# Reading a minibinder's interface with an F5/8 type C domain

The target comes from an F5/8 type C domain-containing protein of Actinomycetes: MRQSQSAVIERGFELDGAHATEPFEVAWAAEARWFIHFLTEAPGSRVAFQSQVSPDGINWIDHESSEPLESEAVGLLSIPVANFGHWLRLRATQISGDDRPLVRIYLQLKE

We start from this 67-residue minibinder: DPDYERLLGAILAGGAEMIARHYQRFYNAFRYNLDASRDPEERRKYLKLIRRQGRYYRRQFERFLAQ

In silico complex, binder last:
Amino acid sequence: MRQSQSAVIERGFELDGAHATEPFEVAWAAEARWFIHFLTEAPGSRVAFQSQVSPDGINWIDHESSEPLESEAVGLLSIPVANFGHWLRLRATQISGDDRPLVRIYLQLKE
Amino acid sequence: DPDYERLLGAILAGGAEMIARHYQRFYNAFRYNLDASRDPEERRKYLKLIRRQGRYYRRQFERFLAQ
Repeated sequence: MRQSQSAVIERGFELDGAHATEPFEVAWAAEARWFIHFLTEAPGSRVAFQSQVSPDGINWIDHESSEPLESEAVGLLSIPVANFGHWLRLRATQISGDDRPLVRIYLQLKE
Repeated sequence: DPDYERLLGAILAGGAEMIARHYQRFYNAFRYNLDASRDPEERRKYLKLIRRQGRYYRRQFERFLAQ
């Protein structure tokens, strides 16, 4: 049977500047998808989301094959990711705007 | 680690096999790195991550039981 997992990585945080999710162990999975849900919307604010990878869960680099997603801080976003190693996280950065949107992050994984 | 063994055991006894599997994978990976590290700062980071993930999997198990 093909294994899958759905996790709420960040149940809700106020994005103020920059935030990185906790590391998630993904060595068993072939593909992943982030979902980002702005629980309080900030349409005048722009944010960026960058998948990051790590060999050890504490030292991180940007995923070389994933382009960062830039968006208004509204609605529900989705980012597919593949070709990662053992550890995966998402780094969120506020590009412009003074609002502090409330953000929920899901990670979906498939074998 | 007695806290890990206790929680994993409870999750297995509760029938939450997939939660147990994912928790075990997480724990084993960080435990291996912790045991191999000589750097006190790295060791503290892994201990912190292990504790935070323990709380995460406890919550996942609690949601499983509430269904």

The site spans strands and loops of the target. The strands present Q5, V8, I9 and W87, while the loops supply R11, the stretch from E22 to E25, W28, and the segment from D56 to I58.

The binder meets it with two helices. On helix 2, F26, A29 and F30 gather around target W87, and H22 hydrogen-bonds to target Q5. On helix 3, Y46 rests on target I58, R52 pairs with target E22, and Y56 lies against target F24. Every structure and every effect on binding here is computed, not measured.

## Step 1: R63D

What happens if we reverse a charge late in helix 3? Predicted affinity is about the same with R63D. Binder R63 sits close to the like charge of target R11, and aspartate turns that encounter into a salt bridge. The contacts do not explain why this brings no benefit. We keep the starting design.

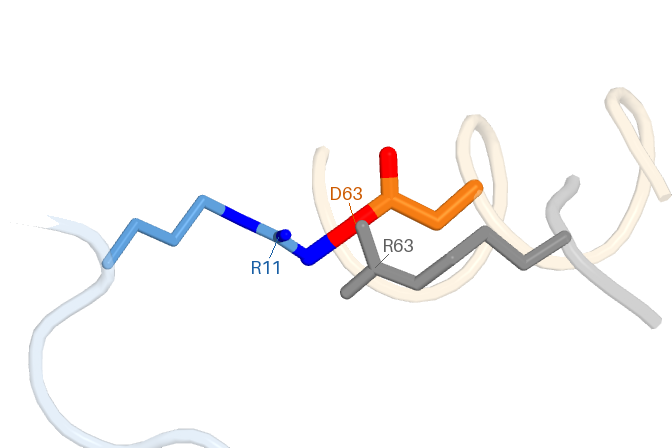
R63D beside target R11, with the old side chain in gray, the new one in orange and target residues in blue. These views use one predicted model apiece and draw its polar contacts as dashes; only those that persist from model to model count as bonds in the text.

## Step 2: F26A/Y32R/Y56F

How does the binder respond when three aromatic residues change together? F26A/Y32R/Y56F has higher predicted affinity and becomes the best design so far. On helix 2, A26 only grazes target W87, where phenylalanine packed, and position 32 has no lasting contact before or after. On helix 3, ring 56 loses its hydroxyl and trades target F24 for E22, while binder Q53 gains a hydrogen bond to that same glutamate. We cannot credit any one edit.

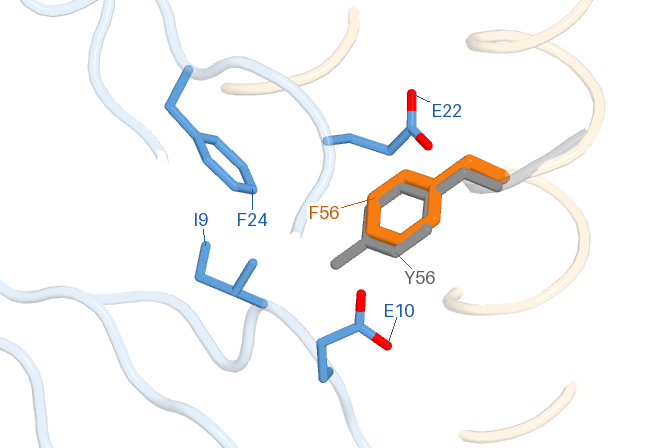
Y56F among target I9, E10, E22 and F24, with the old binder laid onto the new pose.

## Step 3: A26V/F30E/F64H

Suppose we put valine and glutamate beside target W87, and histidine near the binder's end? Predicted affinity is far lower for A26V/F30E/F64H, and no reliable pose emerges. Binder F30 had covered target P23, G57 and W87, and F64 had leaned on target R11. A carboxylate may suit the nonpolar patch poorly, although any of the edits could contribute.

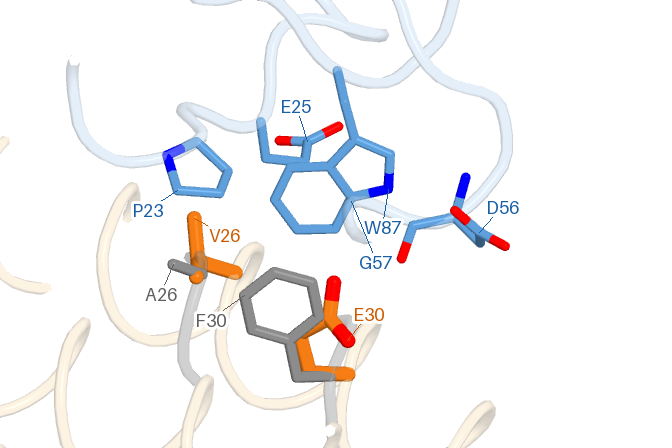
F30E and A26V with target P23, E25, D56, G57 and W87.

## Step 4: A26L/F64L

What about leucine at both 26 and 64, leaving F30 alone? A26L/F64L gives much lower predicted affinity. The binder's placement is uncertain, so we have no new contacts to read. Leucine might crowd target E25 and W87, which alanine just brushed, or the contact between binder F64 and target R11 might be missed.

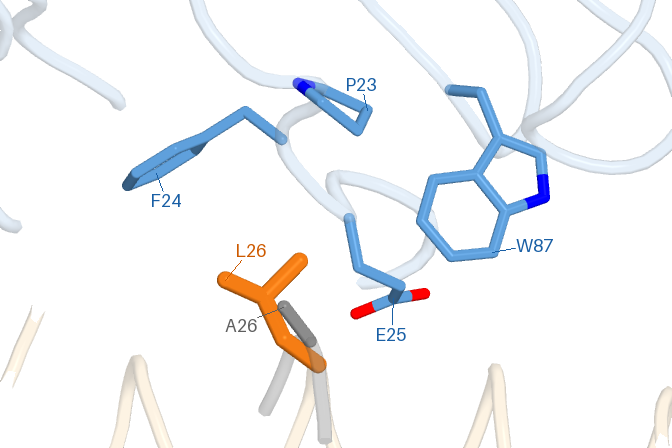
A26L near target P23, F24, E25 and W87.

## Step 5: F30W/Q67W

What do tryptophans bring to helix 2 and the binder's tail? With F30W/Q67W, predicted affinity is far lower and the pose is unresolved. The larger ring may not fit where F30 met target P23, G57 and W87. However, the step also replaces the glutamine that hydrogen-bonded to target R11.

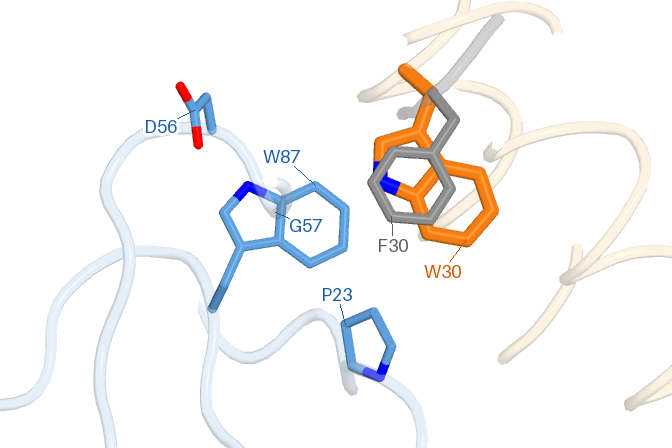
F30W with target P23, D56, G57 and W87.

## Step 6: H22N

How much does it matter if a histidine on helix 2 becomes a small amide? Predicted affinity is far higher, and H22N joins the best design so far. Just before this edit, H22 rests on target F24 without its original hydrogen bond to target Q5. Asparagine manages both contacts, which suggests that its length and polar tip suit this spot.

Elsewhere, binder A26 settles against target W87, while binder Q53 and Q60 hydrogen-bond to the target backbone at P23 and V8, respectively. The benefit may therefore include better seating of both helices.

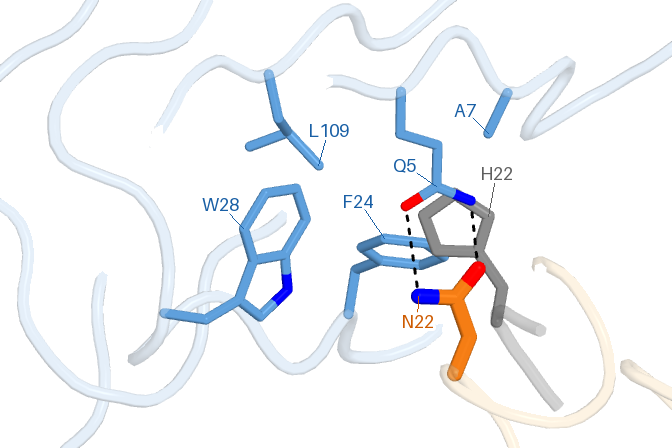
H22N among target Q5, A7, F24, W28 and L109.

## Step 7: F30T/Y46T

Can threonine stand in for an aromatic ring on each helix? F30T/Y46T leaves predicted affinity much lower. T30 scarcely reaches target W87. T46 hardly meets target I58 and lacks tyrosine's hydrogen bond to the backbone of target D56. Both side chains are probably too short to cover this end of the site.

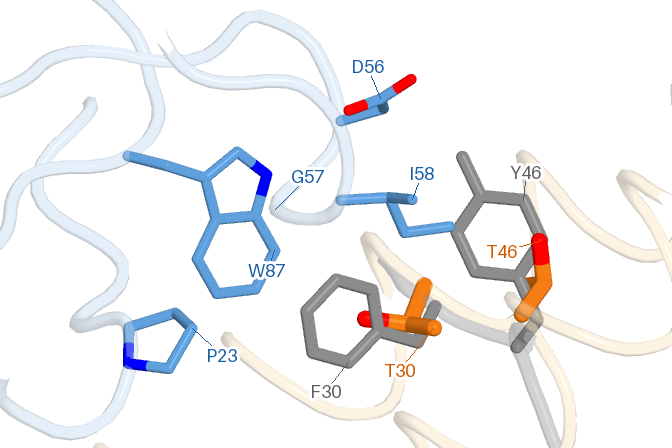
F30T and Y46T facing target P23, D56, G57, I58 and W87.

## Step 8: Y46H/Y57L

And if two tyrosines on helix 3 become histidine and leucine? Far lower predicted affinity follows from Y46H/Y57L, with no dependable pose. Binder Y46 had engaged target D56 and I58, whereas Y57 had only skimmed target F24. That makes position 46 the likelier cause, though this step cannot separate them.

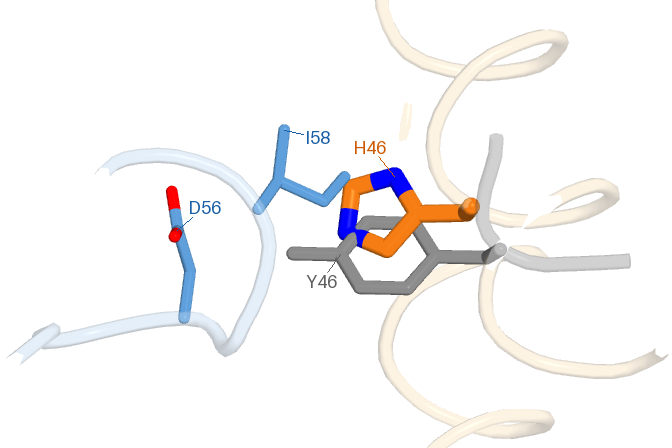
Y46H beside target D56 and I58, with the variant laid onto the earlier design's pose.

## Step 9: R52K/Q60Y

What follows from swapping one positive residue for another and an amide for a ring? Predicted affinity is much lower for R52K/Q60Y, and the binder cannot be placed with confidence. Both original helix 3 residues made polar links: R52 a salt bridge with target E22, and Q60 a hydrogen bond to the backbone of target V8. The replacements may lack the reach or geometry for these.

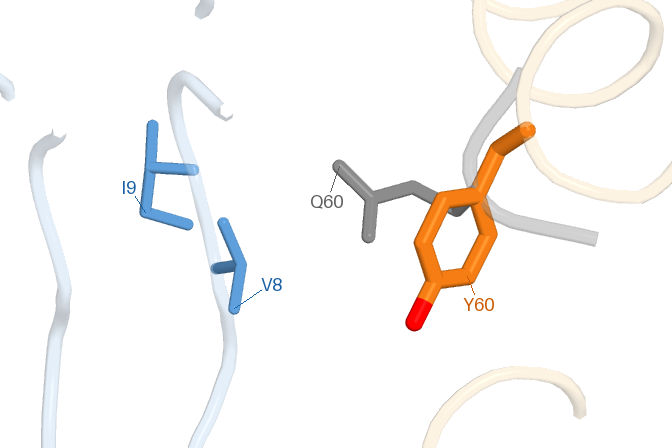
Q60Y near target V8 and I9, with the variant superimposed on the earlier design's pose.

## Step 10: R21Y/N22Q/E42F

Where do a longer amide and two new rings take us? R21Y/N22Q/E42F has lower predicted affinity. Y21 lies against target Q3 and W28 but lacks arginine's hydrogen bond to Q3. Binder Q22 keeps the bond to target Q5 and adds others to target W28 and the E25 backbone, while F42 finds no stable partner. The richer contacts at 22 do not explain the result, so we should be wary of judging by contacts alone.

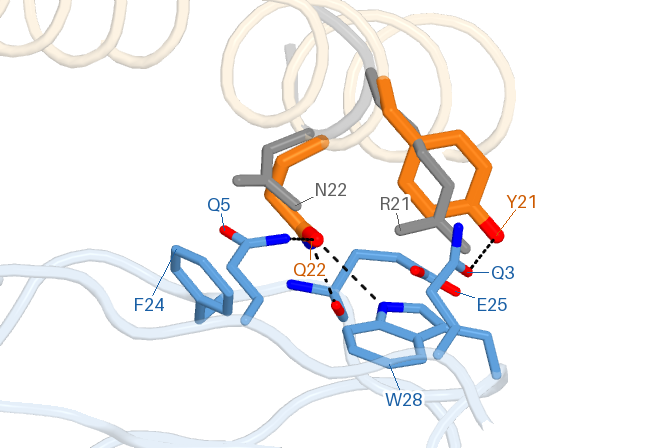
N22Q and R21Y with target Q3, Q5, F24, E25 and W28.

## Step 11: F30G/F56K/R63L

What if glycine and lysine replace two interface phenylalanines, with leucine at 63? Predicted affinity comes out far lower with F30G/F56K/R63L, and the pose moves. G30 has almost no contact with target W87. K56 hydrogen-bonds to the backbone of target P23 and still meets F24, but leaves I9 and E22. L63 stays against target R11, so the missing rings seem the likelier cause, perhaps along with glycine's tendency to loosen a helix.

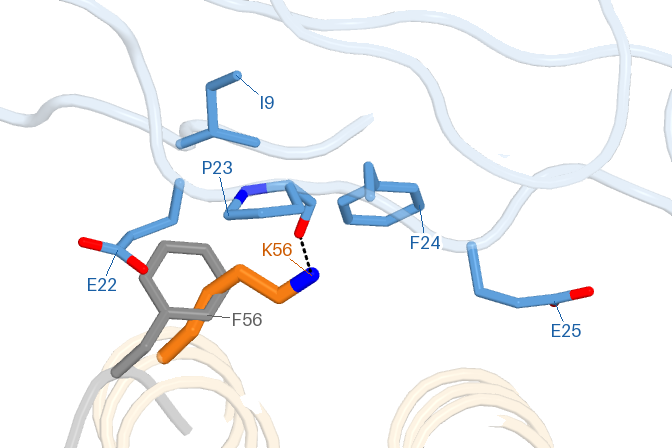
F56K among target I9, E22, P23, F24 and E25.

## Step 12: F30A

What does trimming position 30 do on its own? F30A lowers predicted affinity. Alanine loses the contact with target G57 and only brushes W87, and binder Y46 and Q53 give up their hydrogen bonds to the target backbone. New contacts from binder N33 and L49 apparently cannot make up for the lost nonpolar bulk.

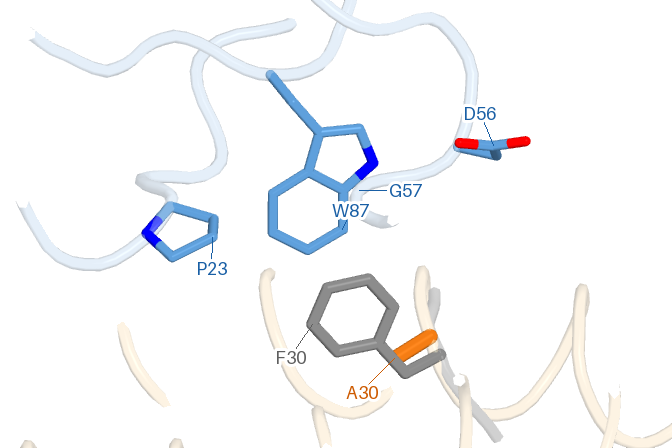
F30A beside target P23, D56, G57 and W87.

## Step 13: F56H

Does a smaller, more polar ring serve at position 56? Predicted affinity is far lower with F56H alone. Phenylalanine spans target I9, E22 and F24, whereas histidine retains only E22 and the binder shifts. We can infer that nonpolar contact across target I9 and F24 helps hold this design in place.

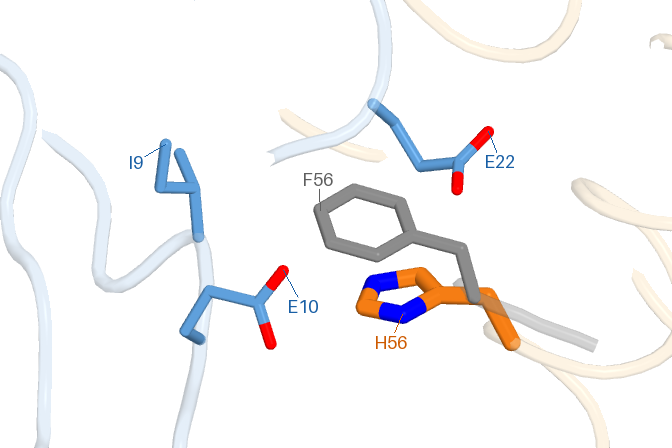
F56H near target I9, E10 and E22, with the old binder laid onto the new pose.

## Step 14: F30I/R63D

How does a branched hydrocarbon at 30 fare alongside aspartate at 63? Predicted affinity is higher, making F30I/R63D part of the best design so far. I30 keeps the contact with target W87 and leaves target G57 to binder L49, while binder Y57 comes to rest on target F24. D63 lies against target R11, here without a salt bridge.

R63D made little difference in step 1, which hints that isoleucine matters more. That step used a different background, though, so the credit stays with the pair.

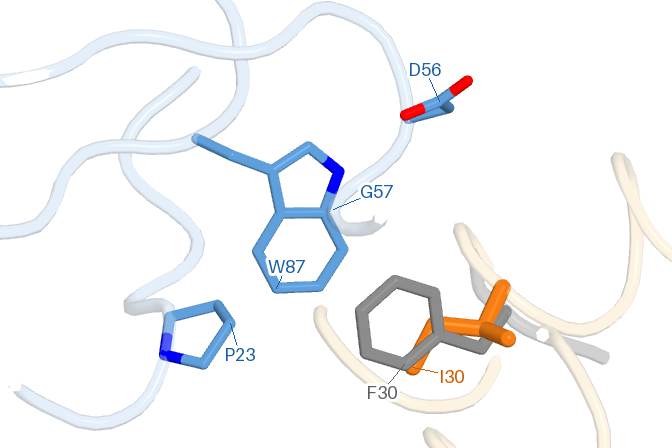
F30I with target P23, D56, G57 and W87.

## Step 15: I30R/Y46F

What comes of adding a charge at 30 and removing the hydroxyl at 46? I30R/Y46F yields much lower predicted affinity. Arginine still lies on target W87, and F46 keeps target I58 but loses D56. Binder L49, Q53 and Y57 also lose contacts. Partly burying a charge may be costly, and the hydroxyl may matter even though Y46 no longer hydrogen-bonds to target D56 in the best design so far.

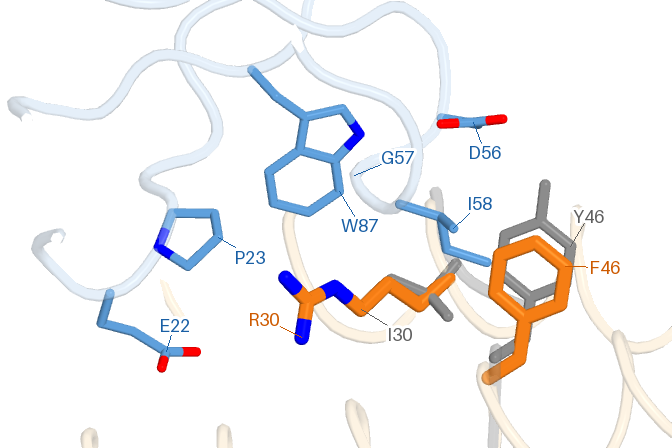
I30R and Y46F among target E22, P23, D56, G57, I58 and W87.

## Step 16: R21L/N22I/R52Y

Suppose three polar interface residues become more hydrophobic? For R21L/N22I/R52Y, predicted affinity is far lower. The salt bridges from R21 to target E111 and from R52 to target E22 disappear, as does the hydrogen bond from N22 to target Q5. L21 has no lasting partner. I22 and Y52 still touch the target, but their packing seems a poor substitute for the polar links.

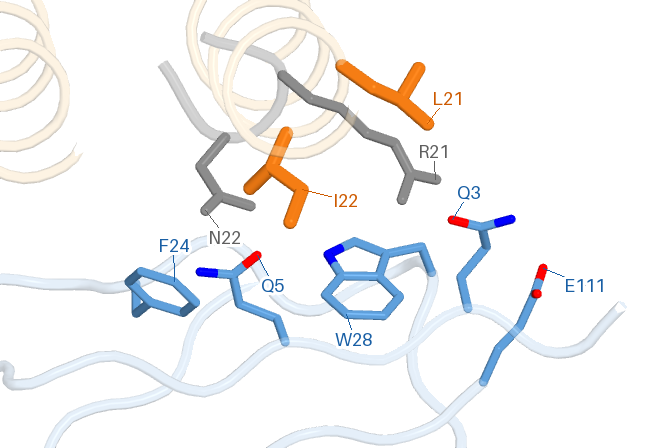
N22I and R21L with target Q3, Q5, F24, W28 and E111.

## Step 17: R52A/F56I

How does helix 3 take to smaller side chains on neighbouring turns? R52A/F56I makes predicted affinity much lower. Alanine cannot form the salt bridge with target E22, and I56 keeps target E22 and F24 but misses I9. Binder Q60 also loses its bond to the backbone of target V8. Either edit could be responsible.

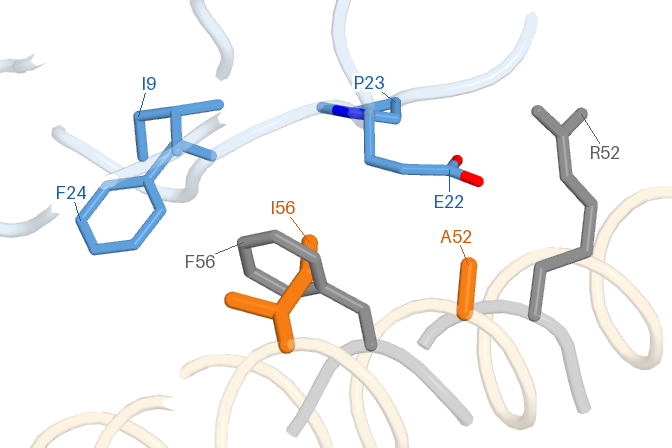
F56I and R52A facing target I9, E22, P23 and F24.

## Step 18: A26H/F56W

And what of larger side chains at 26 and 56? Predicted affinity is far lower with A26H/F56W, and the binder changes position. H26 meets target F24 and E25 instead of W87, while W56 keeps target I9 and E22 but loses F24. Binder R25 no longer lies against target E25 and W28. The added bulk plausibly forces a less favourable seating.

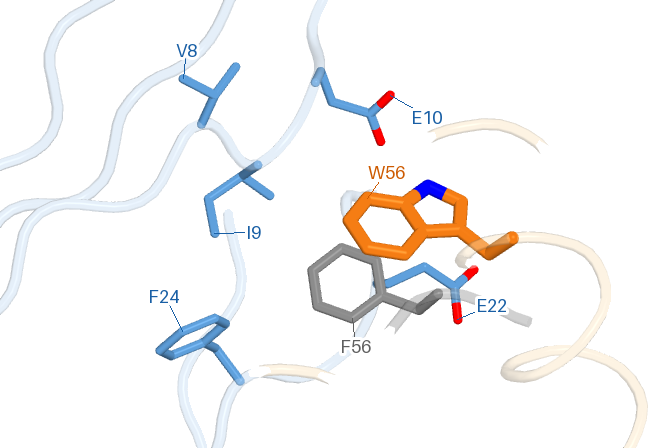
F56W among target V8, I9, E10, E22 and F24.

## Step 19: I30E/R32Q/N33H

What does a cluster of polar replacements do on helix 2? Much lower predicted affinity results from I30E/R32Q/N33H. Q32 loses arginine's faint contact with target H86, and H33 comes against target D56. E30 still meets target W87, but puts a carboxylate where hydrocarbon sat. That charge is a plausible cause, as in step 3, though neither step isolates it.

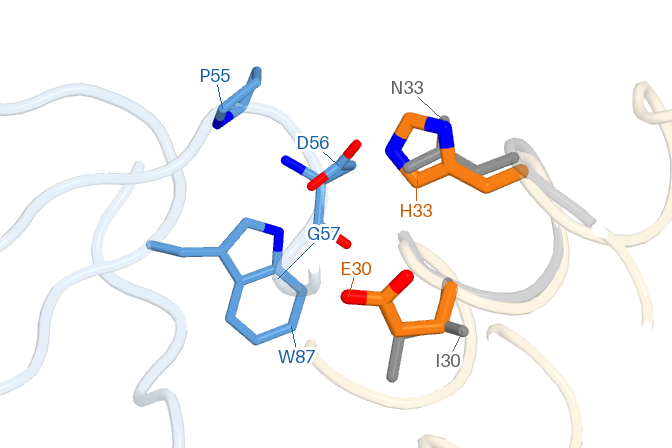
I30E and N33H beside target P55, D56, G57 and W87.

## What this target wants from a binder

The best design overall comes from step 14 and carries H22N/F26A/F30I/Y32R/Y56F/R63D, with far higher predicted affinity than the start and a confidently modelled interface.

Its sequence is: DPDYERLLGAILAGGAEMIARNYQRAYNAIRRNLDASRDPEERRKYLKLIRRQGRFYRRQFEDFLAQ

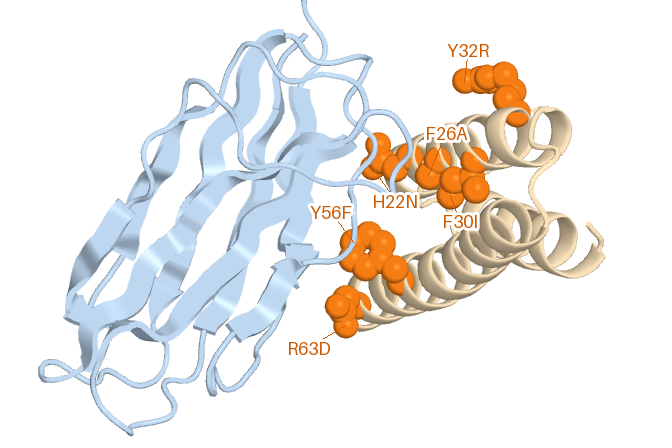
The whole final complex, with the target in pale blue, the binder in pale orange and the side chains that differ from the start as orange spheres.

On helix 2, the predictions favor asparagine at 22, a compact amide that bonds to target Q5 while resting on F24. Against target W87, they favor alanine at 26 and a substantial nonpolar residue at 30, with isoleucine in the best design and phenylalanine also workable. Alanine at 30 lowers predicted affinity by itself. Enlarging A26, or putting a charge or tryptophan at 30, also looks unfavourable, although that evidence comes from combined edits.

On helix 3, they favor phenylalanine at 56, spanning target I9, E22 and F24, where histidine alone is costly. Combined edits also support keeping tyrosine at 46 against target D56 and I58, and arginine at 52 paired with target E22. Binder Q53 and Q60 supply hydrogen bonds to the target backbone, while the charge at 63 appears to matter little.

Overall, the predictions favor well-sized nonpolar side chains at 26, 30 and 56, surrounded by specific polar links. They argue against putting charges in that centre or trading the surrounding salt bridges and hydrogen bonds for hydrophobic bulk.